Student: The target is a PAAR repeat-containing protein from Massilia, with this sequence: MRRHHITLGARTTADGVVTSASSAMSIDGARIALEGDEVSCHGCGATGAIVCTGPRTPERHDGRLVALENDLCACNCATPPRLLPIQRVRYQTVAQDAA

The starting antibody Fv, numbered sequentially along each chain, is: VH: EVQLVESGGGLVQPGGSLRLSCAASGFTLNNSYINWVRQAPGKGLEWVGEIRAVRNFSTTHYAESVKGRFTISRDDSKNSLYLQMNSLKTEDTAVYYCARGAGFPRSGGSDNYREQPWGQGTTVTVSS VL: DIVMTQTPLSLSVTPGQPASISCKSSQSLLSSLGSNSLNWVLQKPGQSPQRLIYEASNRDSGVPDRFSGSGSGTDFTLKISRVEAEDVGVYYCMQDFSEWTFGQGTKLEIK

The predicted pose of the binder on its target:
């Protein structure tokens, strides 16, 4: 299955917004986000951070994992929101049935 | 100037425990990834483990050779981290270094997040 | 684990002559974003390690321009255009594509 890269301005399942993107690399003018980049979570009102989870190529950029579709927003929500991509050009292909 | 200083090394018997410290100055440890690396006498560098930034829930990762025996933790009030070493073996004899891995760009004023300071090392000897 | 293999393991170089060290990784260090997560670290006699090169080719602050890194994917090279006495020590390649792993080290000596 495809897991798309997350960029500045990407949303979450709790109407949050990725507000920092620490890489220097861009897709369609939006910088690519990494593990630990900030998320403004409107669901709980806190500033959260990207936590990488699930199947991936374990690549790091600037020493941090590259954020992907369905990575988590670590905030004050009881169920951590999932990140939603706003671009569909760049992705990792990961094994769907590896679990 | 960004610096890391290790301490707490010494002589310990096999099966014993020891806690190493790594103190930071010139940057905030909790906003960085920090690695422990060791070097046995006359040998190369071997990665031991890492602790990630607080915004990444300070998750820890370990080399297979130390997993289950070593624990990395952080004390934000002292801007320090620790390597708790339990069930020590003679193979754990080494100089232990802490080194900064990753930081966040534009996250900390004058801090240059791309610098990779290494401490001077602290020596652990495990023998009868 | 990503295995890093250095060659040669030892170099003896006349001052002013070039030196070259090869590093090969067991898998590609090229990220999907086009960066190579390969570093060069020098440990001078009696000192702690210090990084010289990050992301395959970028010199750290204060590193002389006689040091250059190149390569991509699985094959990387560190070159010293004119070796000086202060360059003695052990050179390690290190990947930070995932959890850190190091090459065996290359000892550089002056002849």
């Amino acid at each position: 299955m495809r897991r798309h890269h997350i960029t500045l301005g990407a949303r979450t399942t709790a109407d949050g917004v990725v507000t920092s993107a620490s890489s220097a690399m861009s897709i369609d003018g939006a910088r690519i986000a990494l593990e630990g980049d900030e998320v403004s979570c409107h669901g709980c009102g806190a500033t959260g951070a990207i936590v990488c989870t699930g199947p991936r190529t374990p690549e790091r950029h600037d020493g941090r994992l590259v954020a992907l579709e369905n990575d988590l927003c670590a905030c004050n929500c009881a169920t951590p929101p999932r990140l939603l991509p706003i671009q569909r050009v760049r992705y990792q292909t990961v094994a769907q049935d590896a679990a | 100037e960004v610096q890391l200083v290790e301490s707490g090394g010494g002589l310990v018997q096999p099966g014993g425990s020891l806690r190493l410290s790594c103190a930071a100055s010139g940057f905030t440890l909790n906003n960085s990834y920090i690695n422990w690396v060791r070097q046995a006498p006359g040998k190369g560098l071997e990665w031991v483990g890492e602790i990630r930034a607080v915004r990444n829930f300070s998750t820890t990762h370990y080399a297979e050779s130390v997993k289950g025996r070593f624990t990395i933790s952080r004390d934000d009030s002292k801007n320090s981290l620790y390597l708790q070493m339990n069930s020590l073996k003679t193979e754990d004899t080494a100089v232990y270094y802490c080194a900064r891995g990753a930081g966040f760009p534009r996250s900390g004023g004058s801090d240059n997040y791309r610098e990779q300071p290494w401490g001077q090392g602290t020596t652990v000897t495990v023998s009868s | 684990d990503i295995v890093m293999t250095q060659t040669p393991l030892s170099l003896s170089v006349t001052p002013g002559q070039p030196a070259s060290i090869s590093c090969k990784s067991s898998q590609s260090l090229l990220s999907s974003l086009g960066s190579n997560s390969l570093n060069w670290v020098l440990q001078k006699p009696g000192q702690s390690p210090q990084r010289l090169i990050y992301e395959a080719s970028n010199r750290d602050s204060g590193v002389p321009d006689r040091f250059s890194g190149s390569g991509s994917g699985t094959d990387f090279t560190l070159k010293i255009s004119r070796v000086e006495a202060e360059d003695v020590g052990v050179y390690y390649c290190m990947q930070d594509f995932s959890e850190w792993t190091f090459g065996q080290g290359t000892k550089l000596e002056i002849k």

Tutor: Every structure and every effect on binding discussed here is computed, not measured.

Student: The first round changes heavy-chain G to A at position 103 and P to F at position 105. What happens?

Tutor: The predicted effect is negative. Both original CDR-H3 residues only graze target R64, with P105 also brushing target S22. The variant has no reliable pose. Glycine and proline may shape the loop, but neither mutation is tested alone.

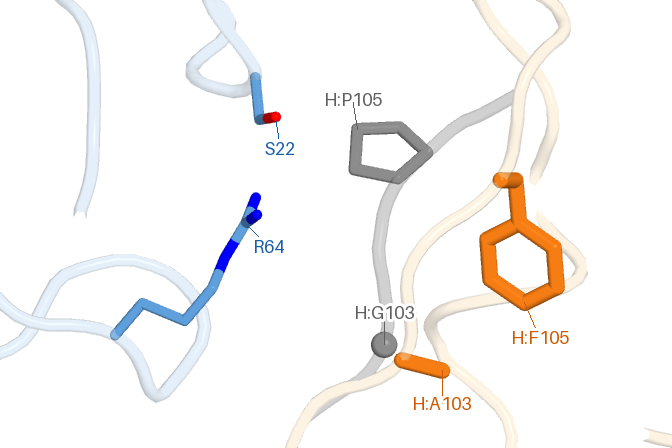
Heavy-chain G to A at 103 and P to F at 105, overlaid on the earlier pose near target S22 and R64, with old side chains gray, new ones orange and target residues blue. The close-ups each come from a single predicted structure, whose polar contacts are dashed; the text follows the consensus of the predictions, so the two can differ.

Student: What about heavy-chain Y to N at position 33 with F to W at position 57?

Tutor: That pair is predicted to be negative. Y33 in CDR-H1 hydrogen-bonds to target E35 and rests against target R64, while F57 in CDR-H2 covers target V51 and A74. Asparagine may be too short or tryptophan too bulky, though the variant's placement is uncertain.

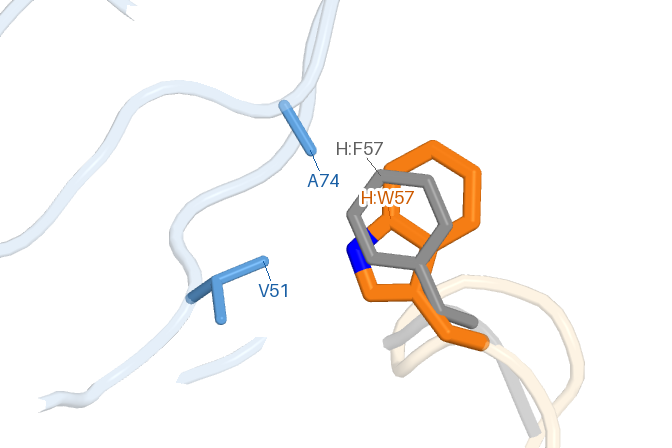
Heavy-chain F to W at 57, with target V51 and A74.

Student: And heavy-chain E to W at position 50 with A to N at position 102?

Tutor: The prediction is negative. E50 in CDR-H2 forms a salt bridge with target R60, which tryptophan cannot supply, and A102 in CDR-H3 sits against target G63. With no dependable pose for the variant, either mutation could be responsible.

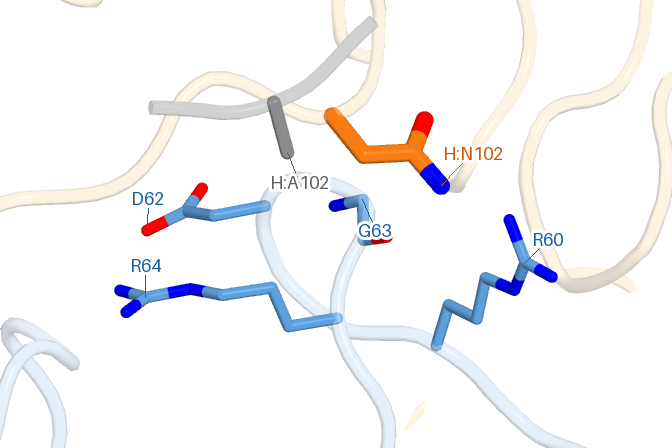
Heavy-chain A to N at 102, overlaid on the earlier pose near target R60, D62, G63 and R64.

Student: How does light-chain L to S at position 33 fare?

Tutor: It has a negative predicted effect. This CDR-L1 leucine nestles among target M25, I32, H61 and V66, a largely hydrophobic patch. The variant cannot be placed confidently, but a small polar serine probably leaves that patch poorly covered.

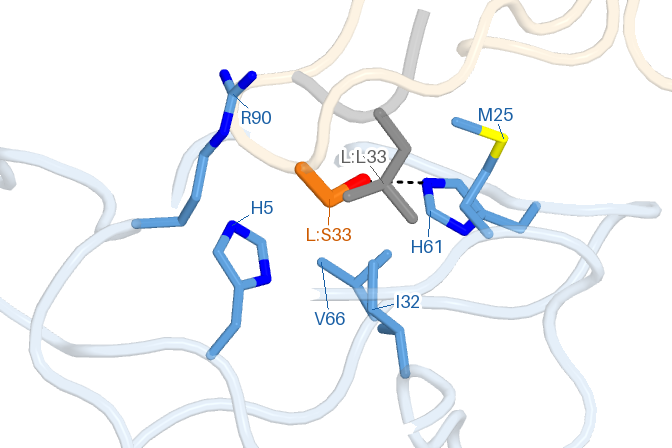
Light-chain L to S at 33, with target M25, I32, H61 and V66.

Student: Next come heavy-chain P to A at position 105 and light-chain S to A at position 32.

Tutor: Together their predicted effect is negative, and no trustworthy pose emerges. Light-chain S32 hydrogen-bonds to target H5 and E59 through its side chain, and to target E59 and R90 through its backbone. Losing the hydroxyl is a plausible cost, though replacing the proline may contribute.

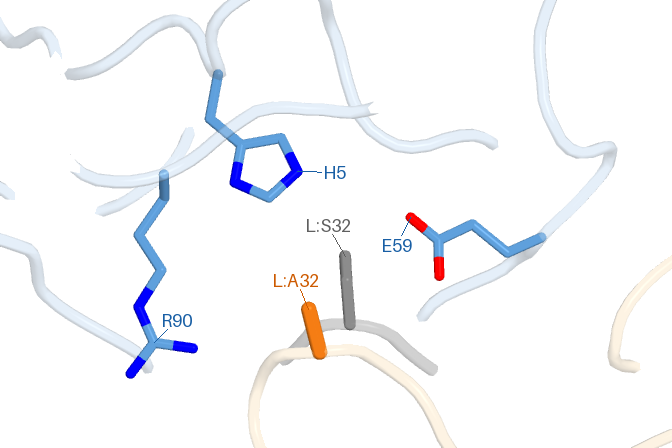
Light-chain S to A at 32, overlaid on the earlier pose near target H5, E59 and R90.

Student: What of heavy-chain Y to D at position 33 with N to H at position 56?

Tutor: The predicted effect is negative. Y33 engages target E35 and R64, while N56 in CDR-H2 touches target E35 and hydrogen-bonds to the backbone of target I50. Aspartate might repel E35, but the new contacts are uncertain and histidine's role cannot be separated.

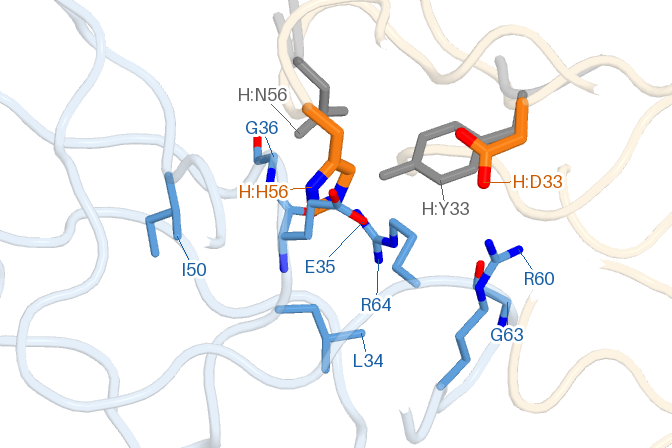
Heavy-chain Y to D at 33 and N to H at 56, overlaid on the earlier pose near target E35, I50 and R64.

Student: And light-chain S to I at position 37 with F to Y at position 97?

Tutor: The predicted effect is positive, so this variant replaces the start as the current lead. In CDR-L1, position 37 trades a hydrogen bond to the backbone of target R60 for packing against target H61. In CDR-L3, Y97 keeps the contact with target E59 and the backbone pairing with R60, touches target T57 instead of P58, and adds a hydrogen bond to E59. Light-chain L33 also reaches target H5. A tyrosine hydroxyl suits a nearby carboxylate, but this round cannot divide the credit.

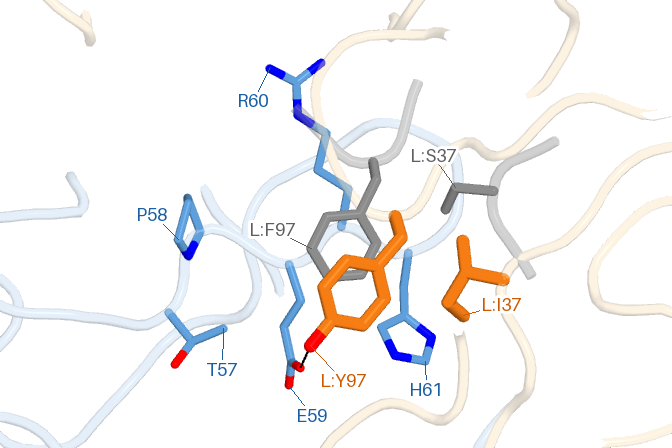
Light-chain F to Y at 97 and S to I at 37, with target T57 through H61.

Student: What does light-chain Y to V at position 97 do?

Tutor: Its predicted effect is strongly negative. Tyrosine lies along target T57, E59 and R60, whereas the valine variant has no convincing pose. Valine lacks both ring and hydroxyl, so it probably cannot span that stretch.

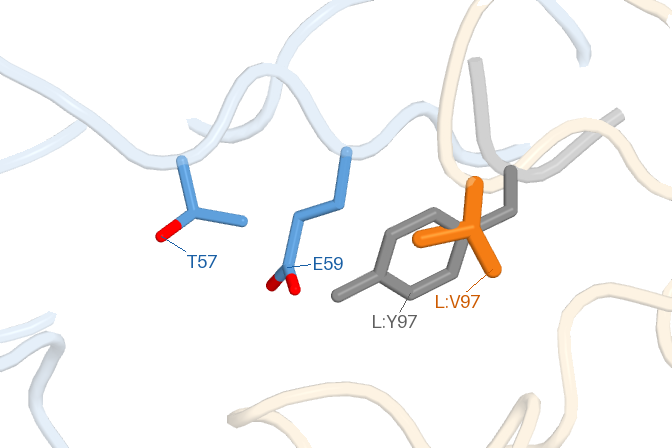
Light-chain Y to V at 97, with target T57 and E59.

Student: How about light-chain S to T at position 31?

Tutor: The prediction is strongly positive, and T31 joins the current lead. Serine hydrogen-bonds to target H61, while threonine instead leans on target E59. Light-chain I37 also loses its packing against H61. The added methyl may improve the fit or steady CDR-L1, but the contacts alone do not explain so large a gain.

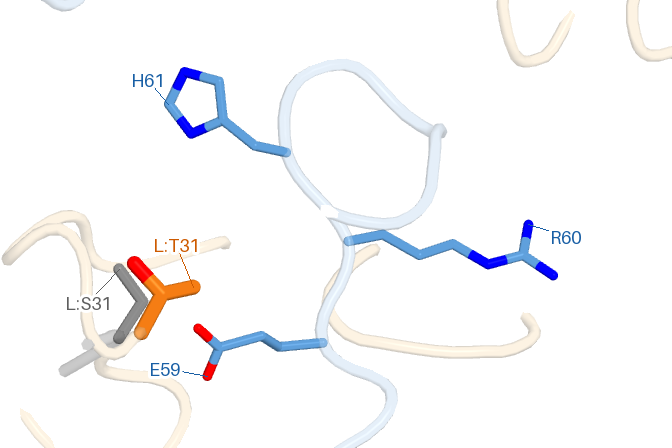
Light-chain S to T at 31, with target E59, R60 and H61.

Student: And heavy-chain F to L at position 104?

Tutor: The predicted effect is neutral, so F104 stays. Both side chains lie against target G36 and R64, suggesting that hydrophobic bulk serves here without a ring. Elsewhere, CDR-L1 loses contacts with target R90 and V66, and heavy-chain R52 nears the like-charged target R60, with little net consequence.

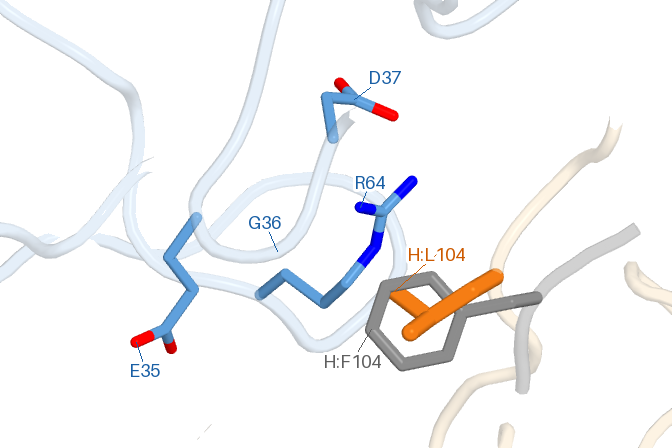
Heavy-chain F to L at 104, with target G36 and R64.

Student: What follows from heavy-chain N to L at position 56?

Tutor: A positive predicted effect, and L56 is carried forward. By this round, asparagine only skims target E35, G36 and I50. Leucine settles against E35 and G36, so nonpolar packing seems more useful than an amide with no hydrogen bond to the target.

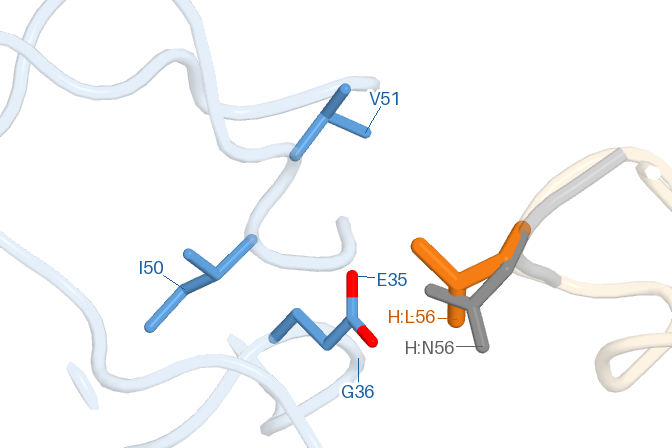
Heavy-chain N to L at 56, with target E35, G36 and I50.

Student: Next is light-chain I to A at position 37.

Tutor: The prediction is essentially unchanged, and I37 remains. Isoleucine only brushes target R60 and H61, and alanine just R60. Light-chain S35 gains a hydrogen bond to H61, while light-chain Y97 loses its hydrogen bond to target E59 and light-chain E99 its salt bridge to R60. Isoleucine's bulk appears dispensable in the current lead.

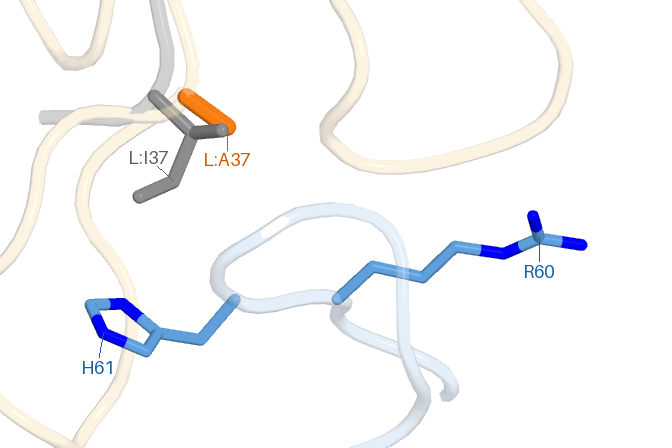
Light-chain I to A at 37, with target R60 and H61.

Student: What about light-chain T to V at position 31?

Tutor: That is predicted to be strongly negative. Valine keeps the contact with target E59 and adds target H61. Light-chain L33 shifts from target H5 and V66 to I27 and R90, and heavy-chain Y33 loses packing against target E35. Since valine is nearly threonine's shape, the hydroxyl probably matters, perhaps by organizing the loop. Serine has one too, so threonine's advantage may lie in combining it with branching.

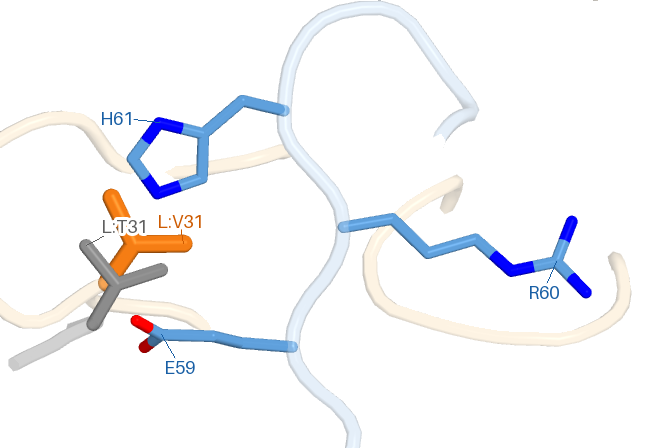
Light-chain T to V at 31, with target E59, R60 and H61.

Student: And light-chain D to Y at position 96?

Tutor: The predicted effect is negative. Either residue makes only glancing contact with target R60 and G63. However, R60 loses its backbone pairing with light-chain Y97 and its salt bridge with light-chain E99, and heavy-chain R55 loses its bridge to target E38. The larger ring may disturb CDR-L3, outweighing some packing gained elsewhere.

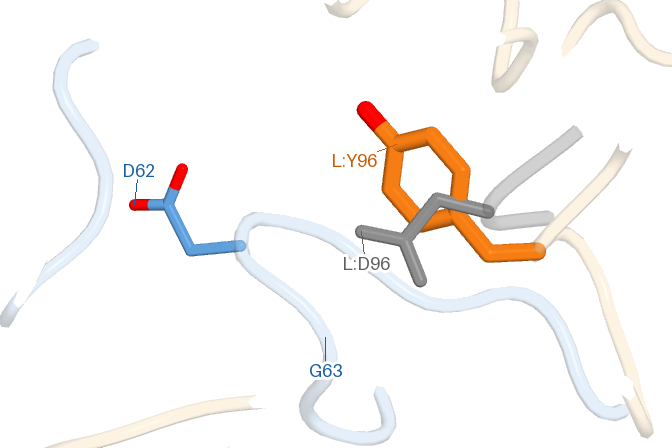
Light-chain D to Y at 96, with target D62 and G63.

Student: How does light-chain S to F at position 35 turn out?

Tutor: It is neutral in the prediction and is not kept. Serine scarcely reaches target M25 and H61, whereas phenylalanine presses against both. CDR-H3 gains hydrogen bonds to target S23 and R64, while light-chain Y97 loses one to target E59. Added contacts need not improve predicted binding.

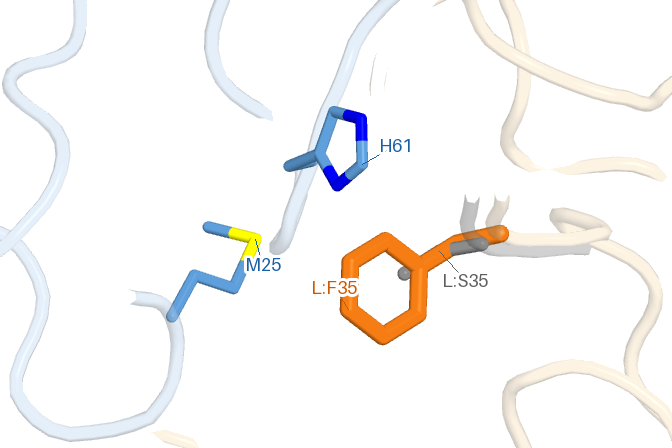
Light-chain S to F at 35, with target M25 and H61.

Student: What does heavy-chain A to N at position 102 do by itself?

Tutor: The predicted effect is strongly negative. Alanine fits against target G63 and R64, while asparagine contacts target D62 instead. This close approach to the target's loop probably leaves little room for a larger polar group.

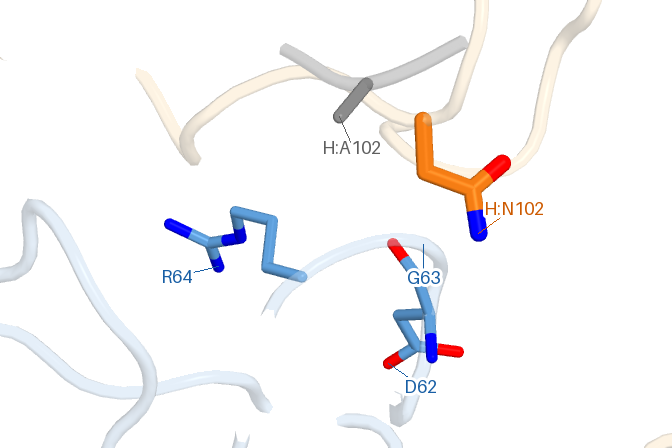
Heavy-chain A to N at 102, with target D62, G63 and R64.

Student: And light-chain I to E at position 37 with D to Q at position 96?

Tutor: The pair is predicted to be neutral, so the current lead stands. Unlike the loosely engaged isoleucine, E37 packs against target R60 and H61 and hydrogen-bonds to H61 and the backbone of target D62. Light-chain S35 also gains contacts with target M25 and H61, while Q96 stays peripheral. Repulsion between E37 and D62 may cancel the gains.

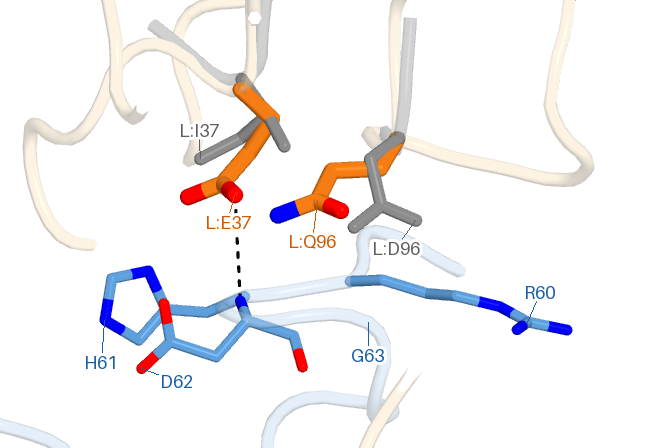
Light-chain I to E at 37 and D to Q at 96, with target R60 through G63.

Student: Which design comes out best overall?

Tutor: The one combining light-chain S to T at position 31, S to I at position 37 and F to Y at position 97 with heavy-chain N to L at position 56. Relative to the start, the predicted effect is strongly positive, and the interface is modelled with confidence. Its sequence is: VH: EVQLVESGGGLVQPGGSLRLSCAASGFTLNNSYINWVRQAPGKGLEWVGEIRAVRLFSTTHYAESVKGRFTISRDDSKNSLYLQMNSLKTEDTAVYYCARGAGFPRSGGSDNYREQPWGQGTTVTVSS VL: DIVMTQTPLSLSVTPGQPASISCKSSQSLLTSLGSNILNWVLQKPGQSPQRLIYEASNRDSGVPDRFSGSGSGTDFTLKISRVEAEDVGVYYCMQDYSEWTFGQGTKLEIK

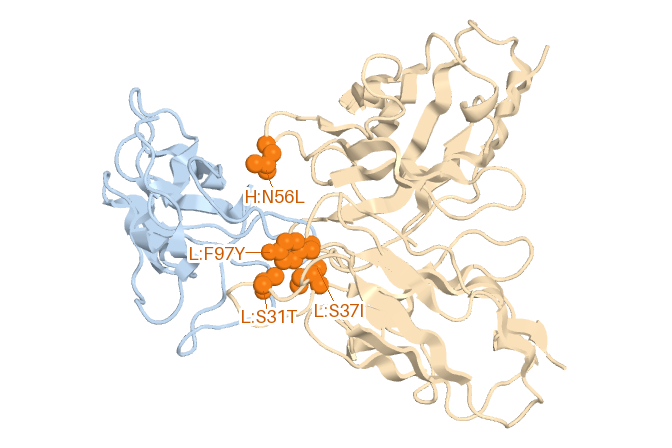
The final complex, with the target pale blue, the binder pale orange and side chains that differ from the start as orange spheres.

Student: So what does this target want from a binder?

Tutor: The predictions favor a close fit along the target's loop from E59 to R64. On the light-chain side, that means a branched, hydroxyl-bearing threonine at 31, a hydrophobic leucine at 33 and an aromatic residue at 97, probably tyrosine, with S32 supplying hydrogen bonds.

On the heavy-chain side, they favor a small alanine at 102, leucine at 56 against target E35 and G36, and either phenylalanine or leucine at 104. Heavy-chain Y33 contacts target E35 and R64. Charges complete the modelled interface, though none of these pairings is tested alone: heavy-chain E50 and light-chain E99 meet target R60, and heavy-chain R52, R55 and R114 meet target E35, E38 and D62, respectively.

Light-chain positions 35 and 37 appear tolerant. The predictions disfavor valine at light-chain 31 or 97, serine at light-chain 33, tyrosine at light-chain 96 and asparagine at heavy-chain 102.